The target is a filamentous hemagglutinin N-terminal domain-containing protein from Pseudomonadota.

Target sequence, possibly a single domain: ADRAILNWETFNIGRQTTVDFDQQSNWALLNRVNDPSARPSQIQGQIKADGTVMLVNRNGVVFSGSSQVDVRNLVAAAASISDSQFR

Starting nanobody, numbered sequentially along the chain: EVQLQESGGGLVQAGGSLRLSCAASGSVSGIFNMGWYRQAPGKQREVVAVINDAGVIMYVDSVKGRFTISRDNAKNTVYLQMNSLKPEDTAVYYCNVNLDYYGYDFEWGKGTLVTVSS

Computed backbone of the complex, before any changes:
């Protein structure tokens, strides 16, 4: 499918960690984070993907100076998003 | 209530292989994300691999090419095939599942210890 969703309780990437999303270049992948402790996502390491990566956390997404992003497109938002809004 | 049962951990020599399994039982109406996390002594729990109900997969780069995540939806079970194991893979491995479409209901396993000797 050209649109997909991953649901996360937490999503944090440490300085020495690289995450690699296995997706086609024309895909949009929504990473929806609903942390019960209301914490932002801390991105200190690397995100890799061939397509569009969306990272949505209503409590914020924080990219440090050490972070690197190697994706076709990145969308990061401090918002809630429903499946119907994504599609 | 949903209960997770992990199996397959143990002691293995470097270069060896293990297969972890995690089966969900109880009042299971559907499972969206399934995944594996690990926690080494003195470190925070970190993601290893995740697979959603459509087969979309994420790995951390340190395991990509060595570990394979898969799921059997009929059995509500997620697997982690771990090949070419290294001492730095030593950790307690936890299963995590997402039980609702909108991403608010998650359940954790109790963990299974993997020890990789050099």

Nothing here comes from a measurement: every structure and every outcome is a computed prediction.

Round 1 makes three swaps in the binder: asparagine 33 to glutamine, isoleucine 57 to lysine and tyrosine 104 to threonine. For this variant, the predicted strength of binding stays about the same. In CDR1, Gln33 keeps the hydrogen bond to the backbone of the target's Asn7, though it no longer rests against that residue. Position 57, in CDR2, pairs with the target's Asp22 backbone to backbone, which lysine manages as well as isoleucine. In CDR3, Thr104 only grazes the target's Asn34, where tyrosine lay against it. The starting design remains the incumbent.

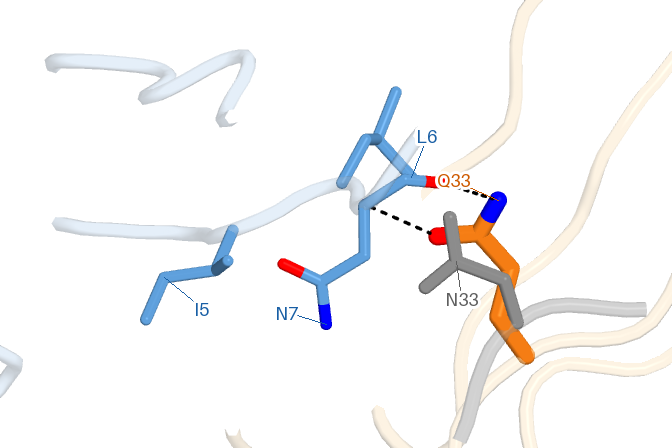
Asparagine 33 to glutamine beside the target's Ile5, Leu6 and Asn7, with the old side chain gray, the new one orange and target residues blue. Throughout, dashed lines are the polar contacts of just the one model drawn; the discussion ignores those that don't recur across predictions.

Round 2 tries alanine 54 to glycine, methionine 58 to alanine and tyrosine 101 to aspartate, and binding rises, per the model. Position 54, in CDR2, has no lasting contact with the target either way. Nearby, Ala58 still touches the target's Phe21 but gives up methionine's reach to Trp8 and Val19. In CDR3, Asp101 keeps a backbone hydrogen bond to the target's Arg32 while losing tyrosine's bonds to Asn7 and Asp83. The binder's Val50 picks up the target's Leu6, but these are mostly losses, so the contacts don't explain the gain, and no one swap can claim it. All three go into the new incumbent.

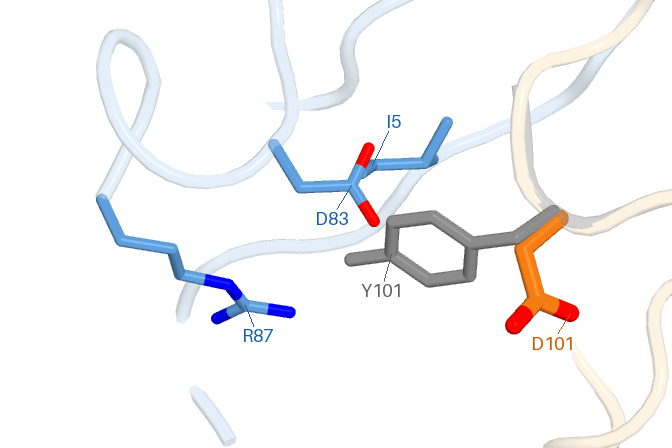
Tyrosine 101 to aspartate, with the target's Ile5, Asp83 and Arg87.

Round 3 swaps tyrosine 59 to lysine, tyrosine 104 to asparagine and phenylalanine 106 to serine. This is likely a major setback, and the model cannot place the binder reliably. In the incumbent, Tyr59 of CDR2 pairs with the target's Asp20 through the backbone, Tyr104 leans on its Asn34, and Phe106 of CDR3 lies against its Asn7, Trp8 and Glu9. Three aromatic rings go at once, so the blame cannot be divided. The incumbent stays.

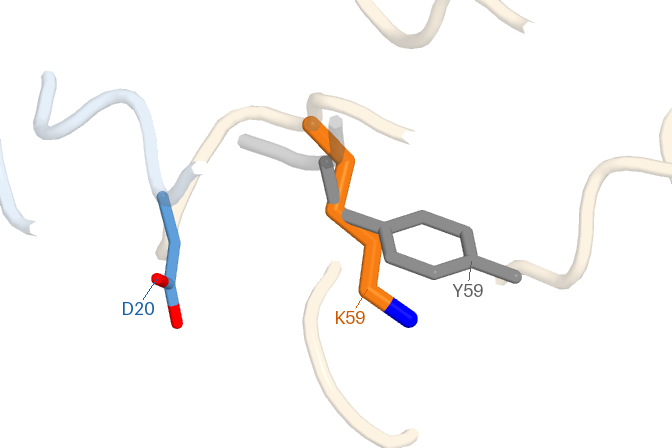
Tyrosine 59 to lysine, next to the target's Asp20.

In round 4, asparagine 33 to leucine renders the binder more potent at binding the target, as modelled. Asparagine touched the target's Leu6 and Asn7 and hydrogen-bonded to the Asn7 backbone. Leucine gives up that bond, keeps both neighbours and also reaches Trp8. A hydrophobic side chain between a leucine and a tryptophan is plausibly worth more than a polar bond that water could equally supply. Elsewhere, the binder's Asn96 gains a hydrogen bond to the target's Glu9 and its Trp108 settles against the same residue, while its Val50 and Asn52 slip off Leu6. Leu33 joins the incumbent.

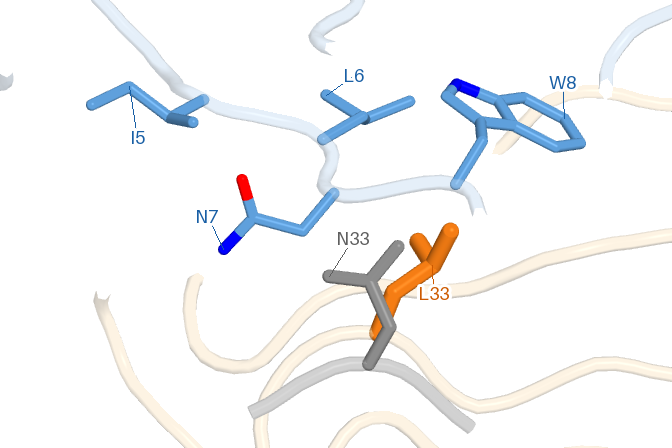
Asparagine 33 to leucine, with the target's Ile5, Leu6, Asn7 and Trp8.

In round 5, tyrosine 104 to glycine weakens predicted binding. With no side chain, position 104 hardly meets the target's Asn34, and the bond from the binder's Asn96 to Glu9 disappears too. The ring probably supplies useful surface, and glycine may also loosen CDR3. Threonine was tolerated here in round 1, albeit alongside other swaps, so a ring may not be essential. Tyr104 is kept.

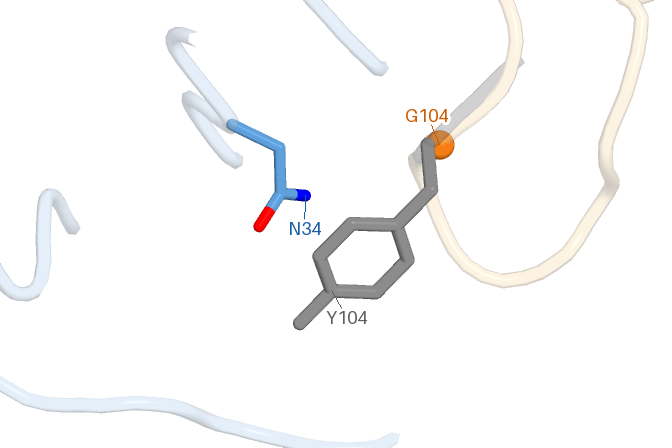
Tyrosine 104 to glycine, beside the target's Asn34.

Round 6 combines leucine 33 to threonine, asparagine 96 to glycine and tyrosine 102 to valine. For this variant, the computed strength of binding shrinks. Thr33 restores the hydrogen bond to the backbone of the target's Asn7 but loses Leu6 and Trp8. Gly96, in CDR3, has no side chain to offer the target's Glu9. Val102 makes backbone hydrogen bonds to the target's Arg32 and Asn34, which the incumbent's tyrosine only brushes, but these apparently fail to cover the losses. None of the three is kept.

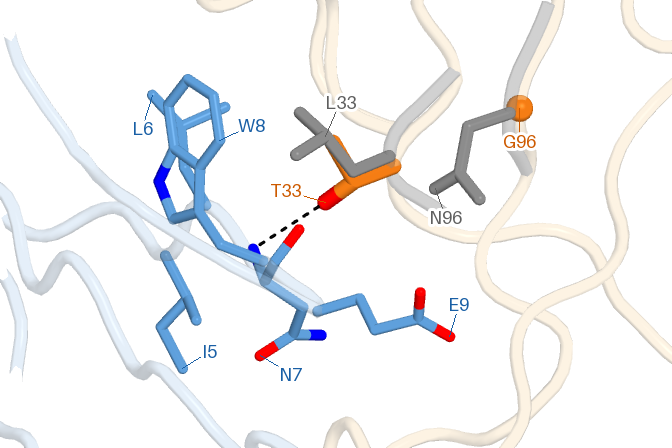
Leucine 33 to threonine and asparagine 96 to glycine, along the target's Ile5 to Glu9.

Round 7 tries leucine 33 to asparagine, aspartate 101 to asparagine and glycine 103 to arginine, and binding drops sharply, per the model. Asn101 looks attractive on paper, since it removes a negative charge near the target's Asp83 and hydrogen-bonds to Asn7, Arg32 and Asp83. However, Asn33 undoes the gain of round 4 and lets go of the target's Trp8, while Arg103 loses the backbone hydrogen bond that glycine made to the target's Asn34. Any benefit at position 101 is hidden, and the incumbent holds.

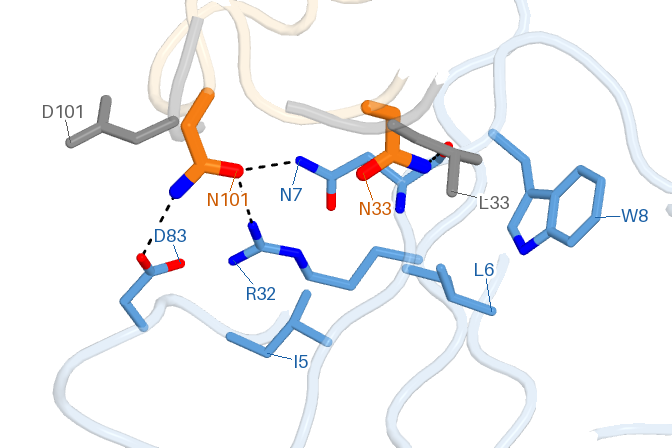
Leucine 33 to asparagine and aspartate 101 to asparagine, with the target's Leu6, Asn7, Trp8, Arg32 and Asp83.

Round 8 brings leucine 33 to glutamine, alanine 58 to methionine and tyrosine 104 to arginine. The set is likely a large step backward. Met58 recovers its old contacts with the target's Trp8 and Val19, but Gln33 trades Trp8 for the backbone bond to Asn7, and Arg104 scarcely reaches the target's Asn34. The binder's Asn96 also loses Glu9. Refilling the space at position 58 is not enough to rescue this combination, and the incumbent is unchanged.

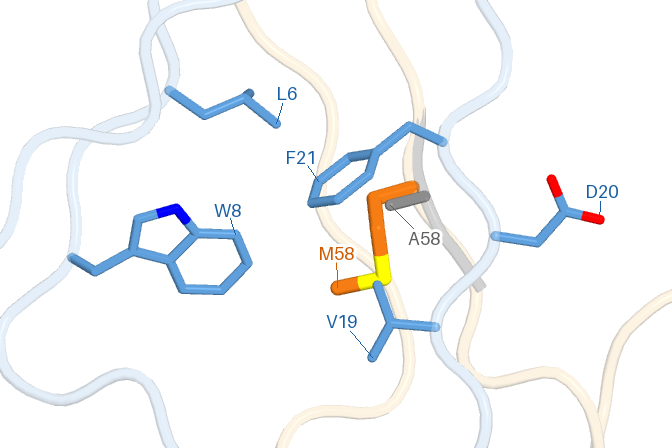
Alanine 58 to methionine, with the target's Leu6, Trp8, Val19, Asp20 and Phe21.

In round 9, tyrosine 102 to glycine, tyrosine 104 to glycine and phenylalanine 106 to glutamine render the binder far less potent in the prediction. No trustworthy bound structure emerges. Gly104 was already costly alone, and now the ring that lay against the target's Asn7, Trp8 and Glu9 is gone too. With Gly103 between them, the new glycines also form a run that may leave CDR3 too floppy. The variant is dropped.

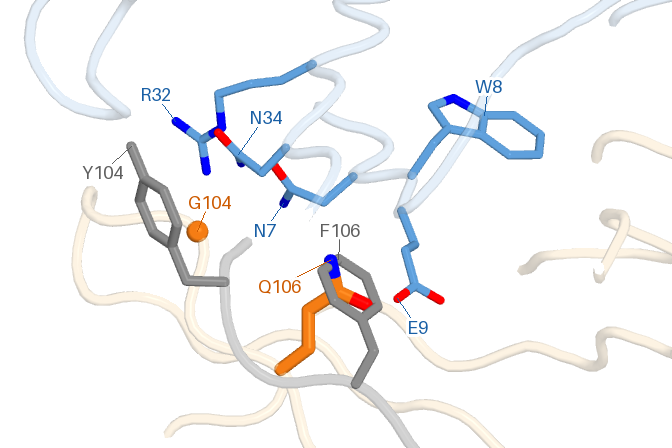
Phenylalanine 106 to glutamine and tyrosine 104 to glycine, with the target's Asn7, Trp8, Glu9, Arg32 and Asn34.

In round 10, tyrosine 59 to glutamate, glycine 103 to phenylalanine and phenylalanine 106 to alanine greatly weaken predicted binding. Again the binding mode is uncertain, leaving only the old contacts to reason from. Glu59 would bring a negative charge near the target's Asp20, Phe103 adds bulk where the binder's backbone meets the target's Asn34, and Ala106 leaves little to touch the target's Trp8. Any of these could contribute, and none is carried forward.

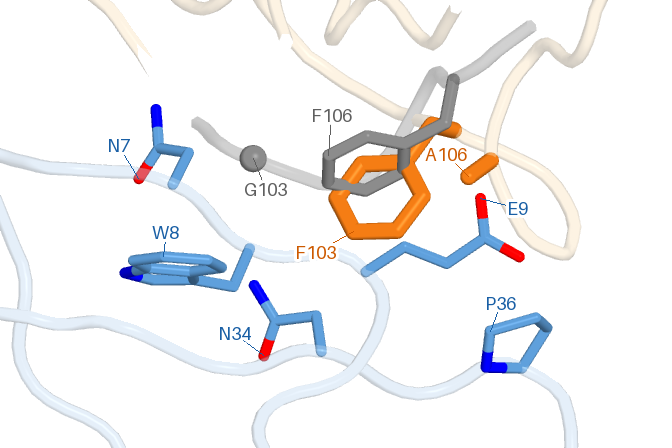
Glycine 103 to phenylalanine and phenylalanine 106 to alanine, laid onto the incumbent's pose, with the target's Asn7, Trp8, Glu9, Asn34 and Pro36.

Round 11 swaps valine 56 to isoleucine, tyrosine 102 to phenylalanine and phenylalanine 106 to leucine. For this variant, the expected strength of binding falls steeply, and the model finds no convincing fit. Yet the chemistry is mild. Val56, which sits in CDR2 against the target's Leu6 and Leu29, grows by one carbon, the marginally engaged Tyr102 loses a hydroxyl, and position 106 stays hydrophobic. The incumbent stands.

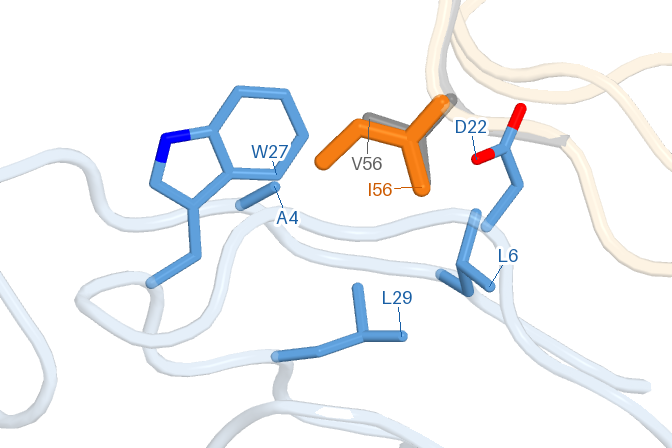
Valine 56 to isoleucine, with the target's Ala4, Leu6, Asp22, Trp27 and Leu29.

Round 12 tries phenylalanine 106 to leucine alone, and binding plunges, per the model, with no dependable placement on the target. This swap is therefore enough to account for round 11, whose other two swaps remain unjudged. Leucine is greasy but lacks a broad, flat face, which may be what the target's Asn7, Trp8 and Glu9 need. Phe106 stays.

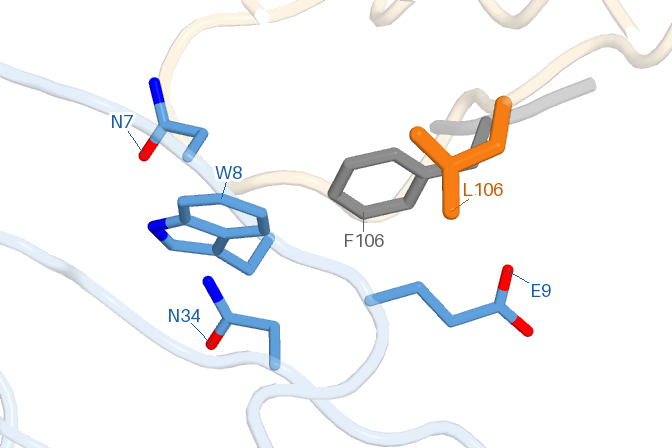
Phenylalanine 106 to leucine, with the target's Asn7, Trp8, Glu9 and Asn34.

In round 13, phenylalanine 106 to isoleucine is likely a severe setback. The modelled complex is once more too uncertain to read. Isoleucine branches closer to the backbone than leucine does, but seems no better at replacing the ring beside the target's Trp8. Hydrophobicity alone appears insufficient, and the swap is discarded.

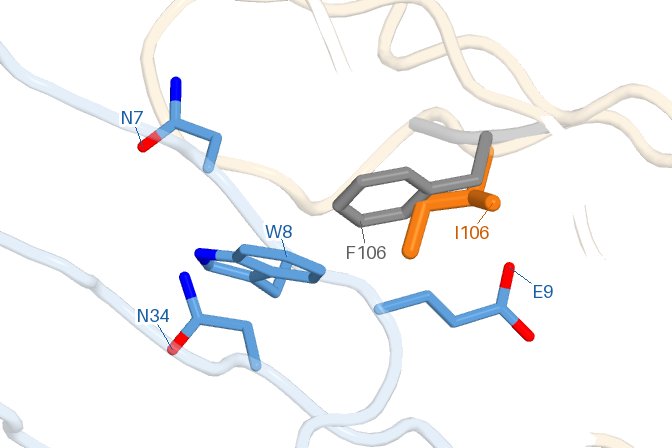
Phenylalanine 106 to isoleucine, laid onto the incumbent's pose, with the target's Asn7, Trp8, Glu9 and Asn34.

In round 14, phenylalanine 106 to lysine is predicted to render the binder much less potent. Lysine could in principle pair with the target's Glu9, but no credible bound arrangement appears. Every variant lacking Phe106 has fared this way, whether the replacement is small, polar, aliphatic or charged, which points to the ring itself. The incumbent keeps it.

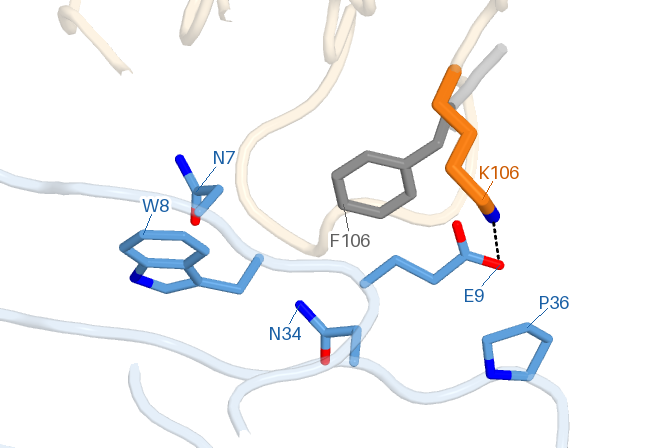
Phenylalanine 106 to lysine, with the target's Asn7, Trp8, Glu9, Asn34 and Pro36.

In round 15, glycine 103 to glutamate strongly weakens computed binding. The backbone hydrogen bond to the target's Asn34 is lost, and glutamate finds no stable partner in exchange. The binder's Asn96 also lets go of Glu9, and its Val56 moves from the target's Leu29 to Trp27. Variants with arginine or phenylalanine at 103 did badly too, though with other swaps present. The loop probably needs glycine's small size or backbone freedom, and Gly103 is retained.

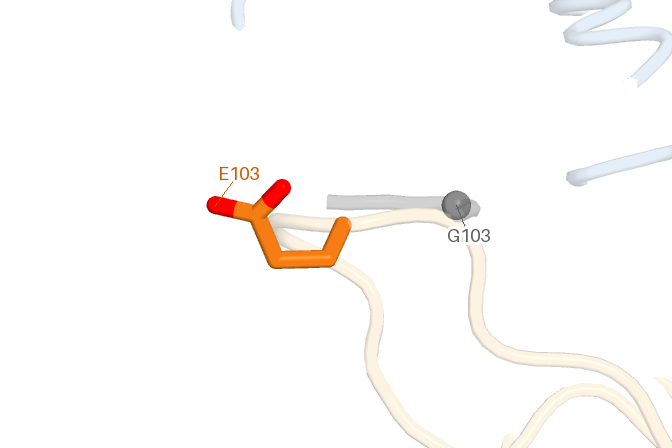
Glycine 103 to glutamate, with the old binder laid onto the new pose and no target residue near enough to draw.

Round 16 combines leucine 33 to asparagine, leucine 99 to phenylalanine and tyrosine 104 to glycine. For this variant, the modelled strength of binding shrinks considerably. Asn33 regains its backbone bond to the target's Asn7 but loses Trp8, and Gly104 largely leaves the target's Asn34. Position 99, in CDR3, has no persistent target contact as either residue. Two swaps already known to be unfavorable in the predictions plausibly add up, so the incumbent remains.

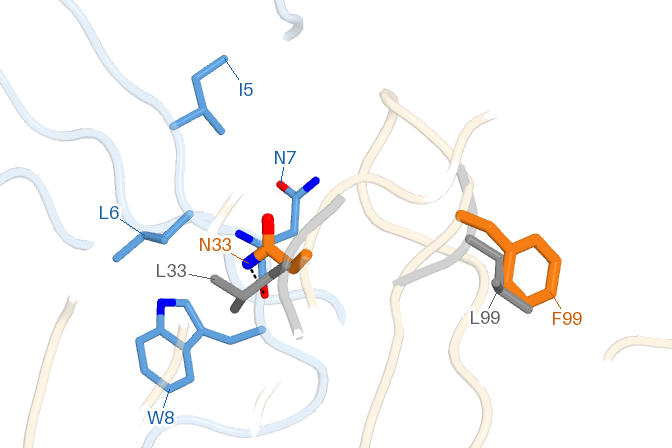
Leucine 33 to asparagine and leucine 99 to phenylalanine, with the target's Ile5, Leu6, Asn7 and Trp8.

Round 17 tries leucine 33 to valine, valine 56 to glutamate and tyrosine 59 to phenylalanine, and binding drops a long way, per the model. The binder cannot be positioned with any certainty. Glu56 would put a charge against the target's hydrophobic Leu6 and Leu29, and Val33 may be too short to reach the target's Trp8. Phe59 should still be able to pair with the Asp20 backbone, but the three effects cannot be separated. None is adopted.

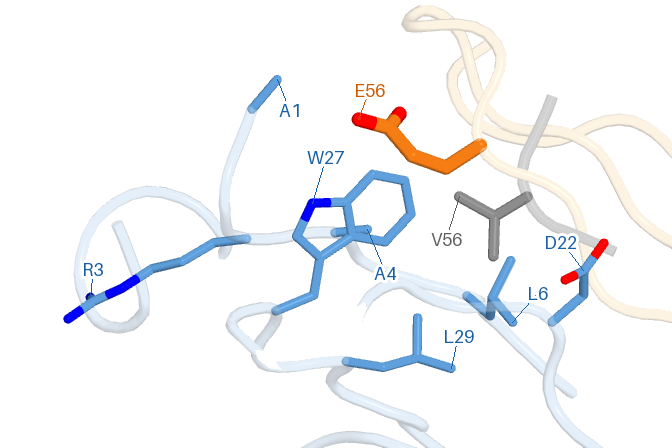
Valine 56 to glutamate, with target residues including Arg3, Leu6, Asp22, Trp27 and Leu29.

The best design overall is the incumbent from round 4, carrying leucine 33, glycine 54, alanine 58 and aspartate 101. It is predicted to bind far better than the starting nanobody, through a confidently modelled interface.

Final sequence: EVQLQESGGGLVQAGGSLRLSCAASGSVSGIFLMGWYRQAPGKQREVVAVINDGGVIAYVDSVKGRFTISRDNAKNTVYLQMNSLKPEDTAVYYCNVNLDDYGYDFEWGKGTLVTVSS

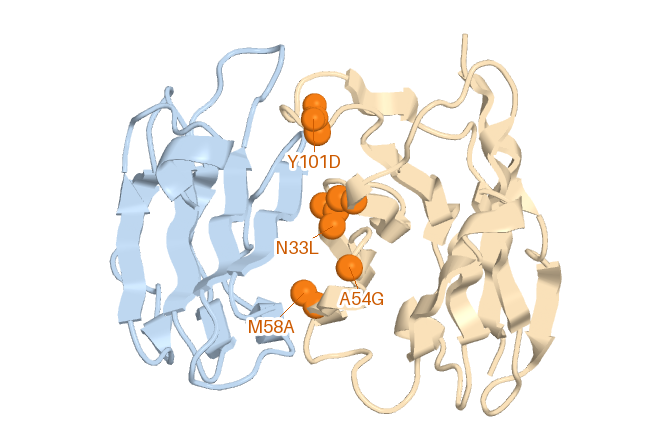
The whole final complex, with the target pale blue, the binder pale orange and the side chains that differ from the start as orange spheres.

The predictions favor a binder that covers the target's Leu6 to Glu9, especially Trp8. That means phenylalanine at binder position 106 and leucine rather than a polar residue at 33, with Val47 and Val50 also against Trp8 and Asn96 and Trp108 hydrogen-bonding to Glu9. By the target's Asn34, they favor glycine at 103 and a side chain at 104, where tyrosine serves well.

Along the target's Thr18, Asp20 and Asp22, the modelled binder pairs backbone to backbone through positions 61, 59 and 57, and its Lys64 adds a salt bridge to Asp20. Hydrophobic Val56 suits the target's Leu6 and Leu29, and alanine appears sufficient at 58, although neither position was tested alone. The predictions argue most clearly against removing the ring at 106, adding a large side chain at 103, stripping 104 to glycine, or trading the hydrophobic contact at 33 for a hydrogen bond.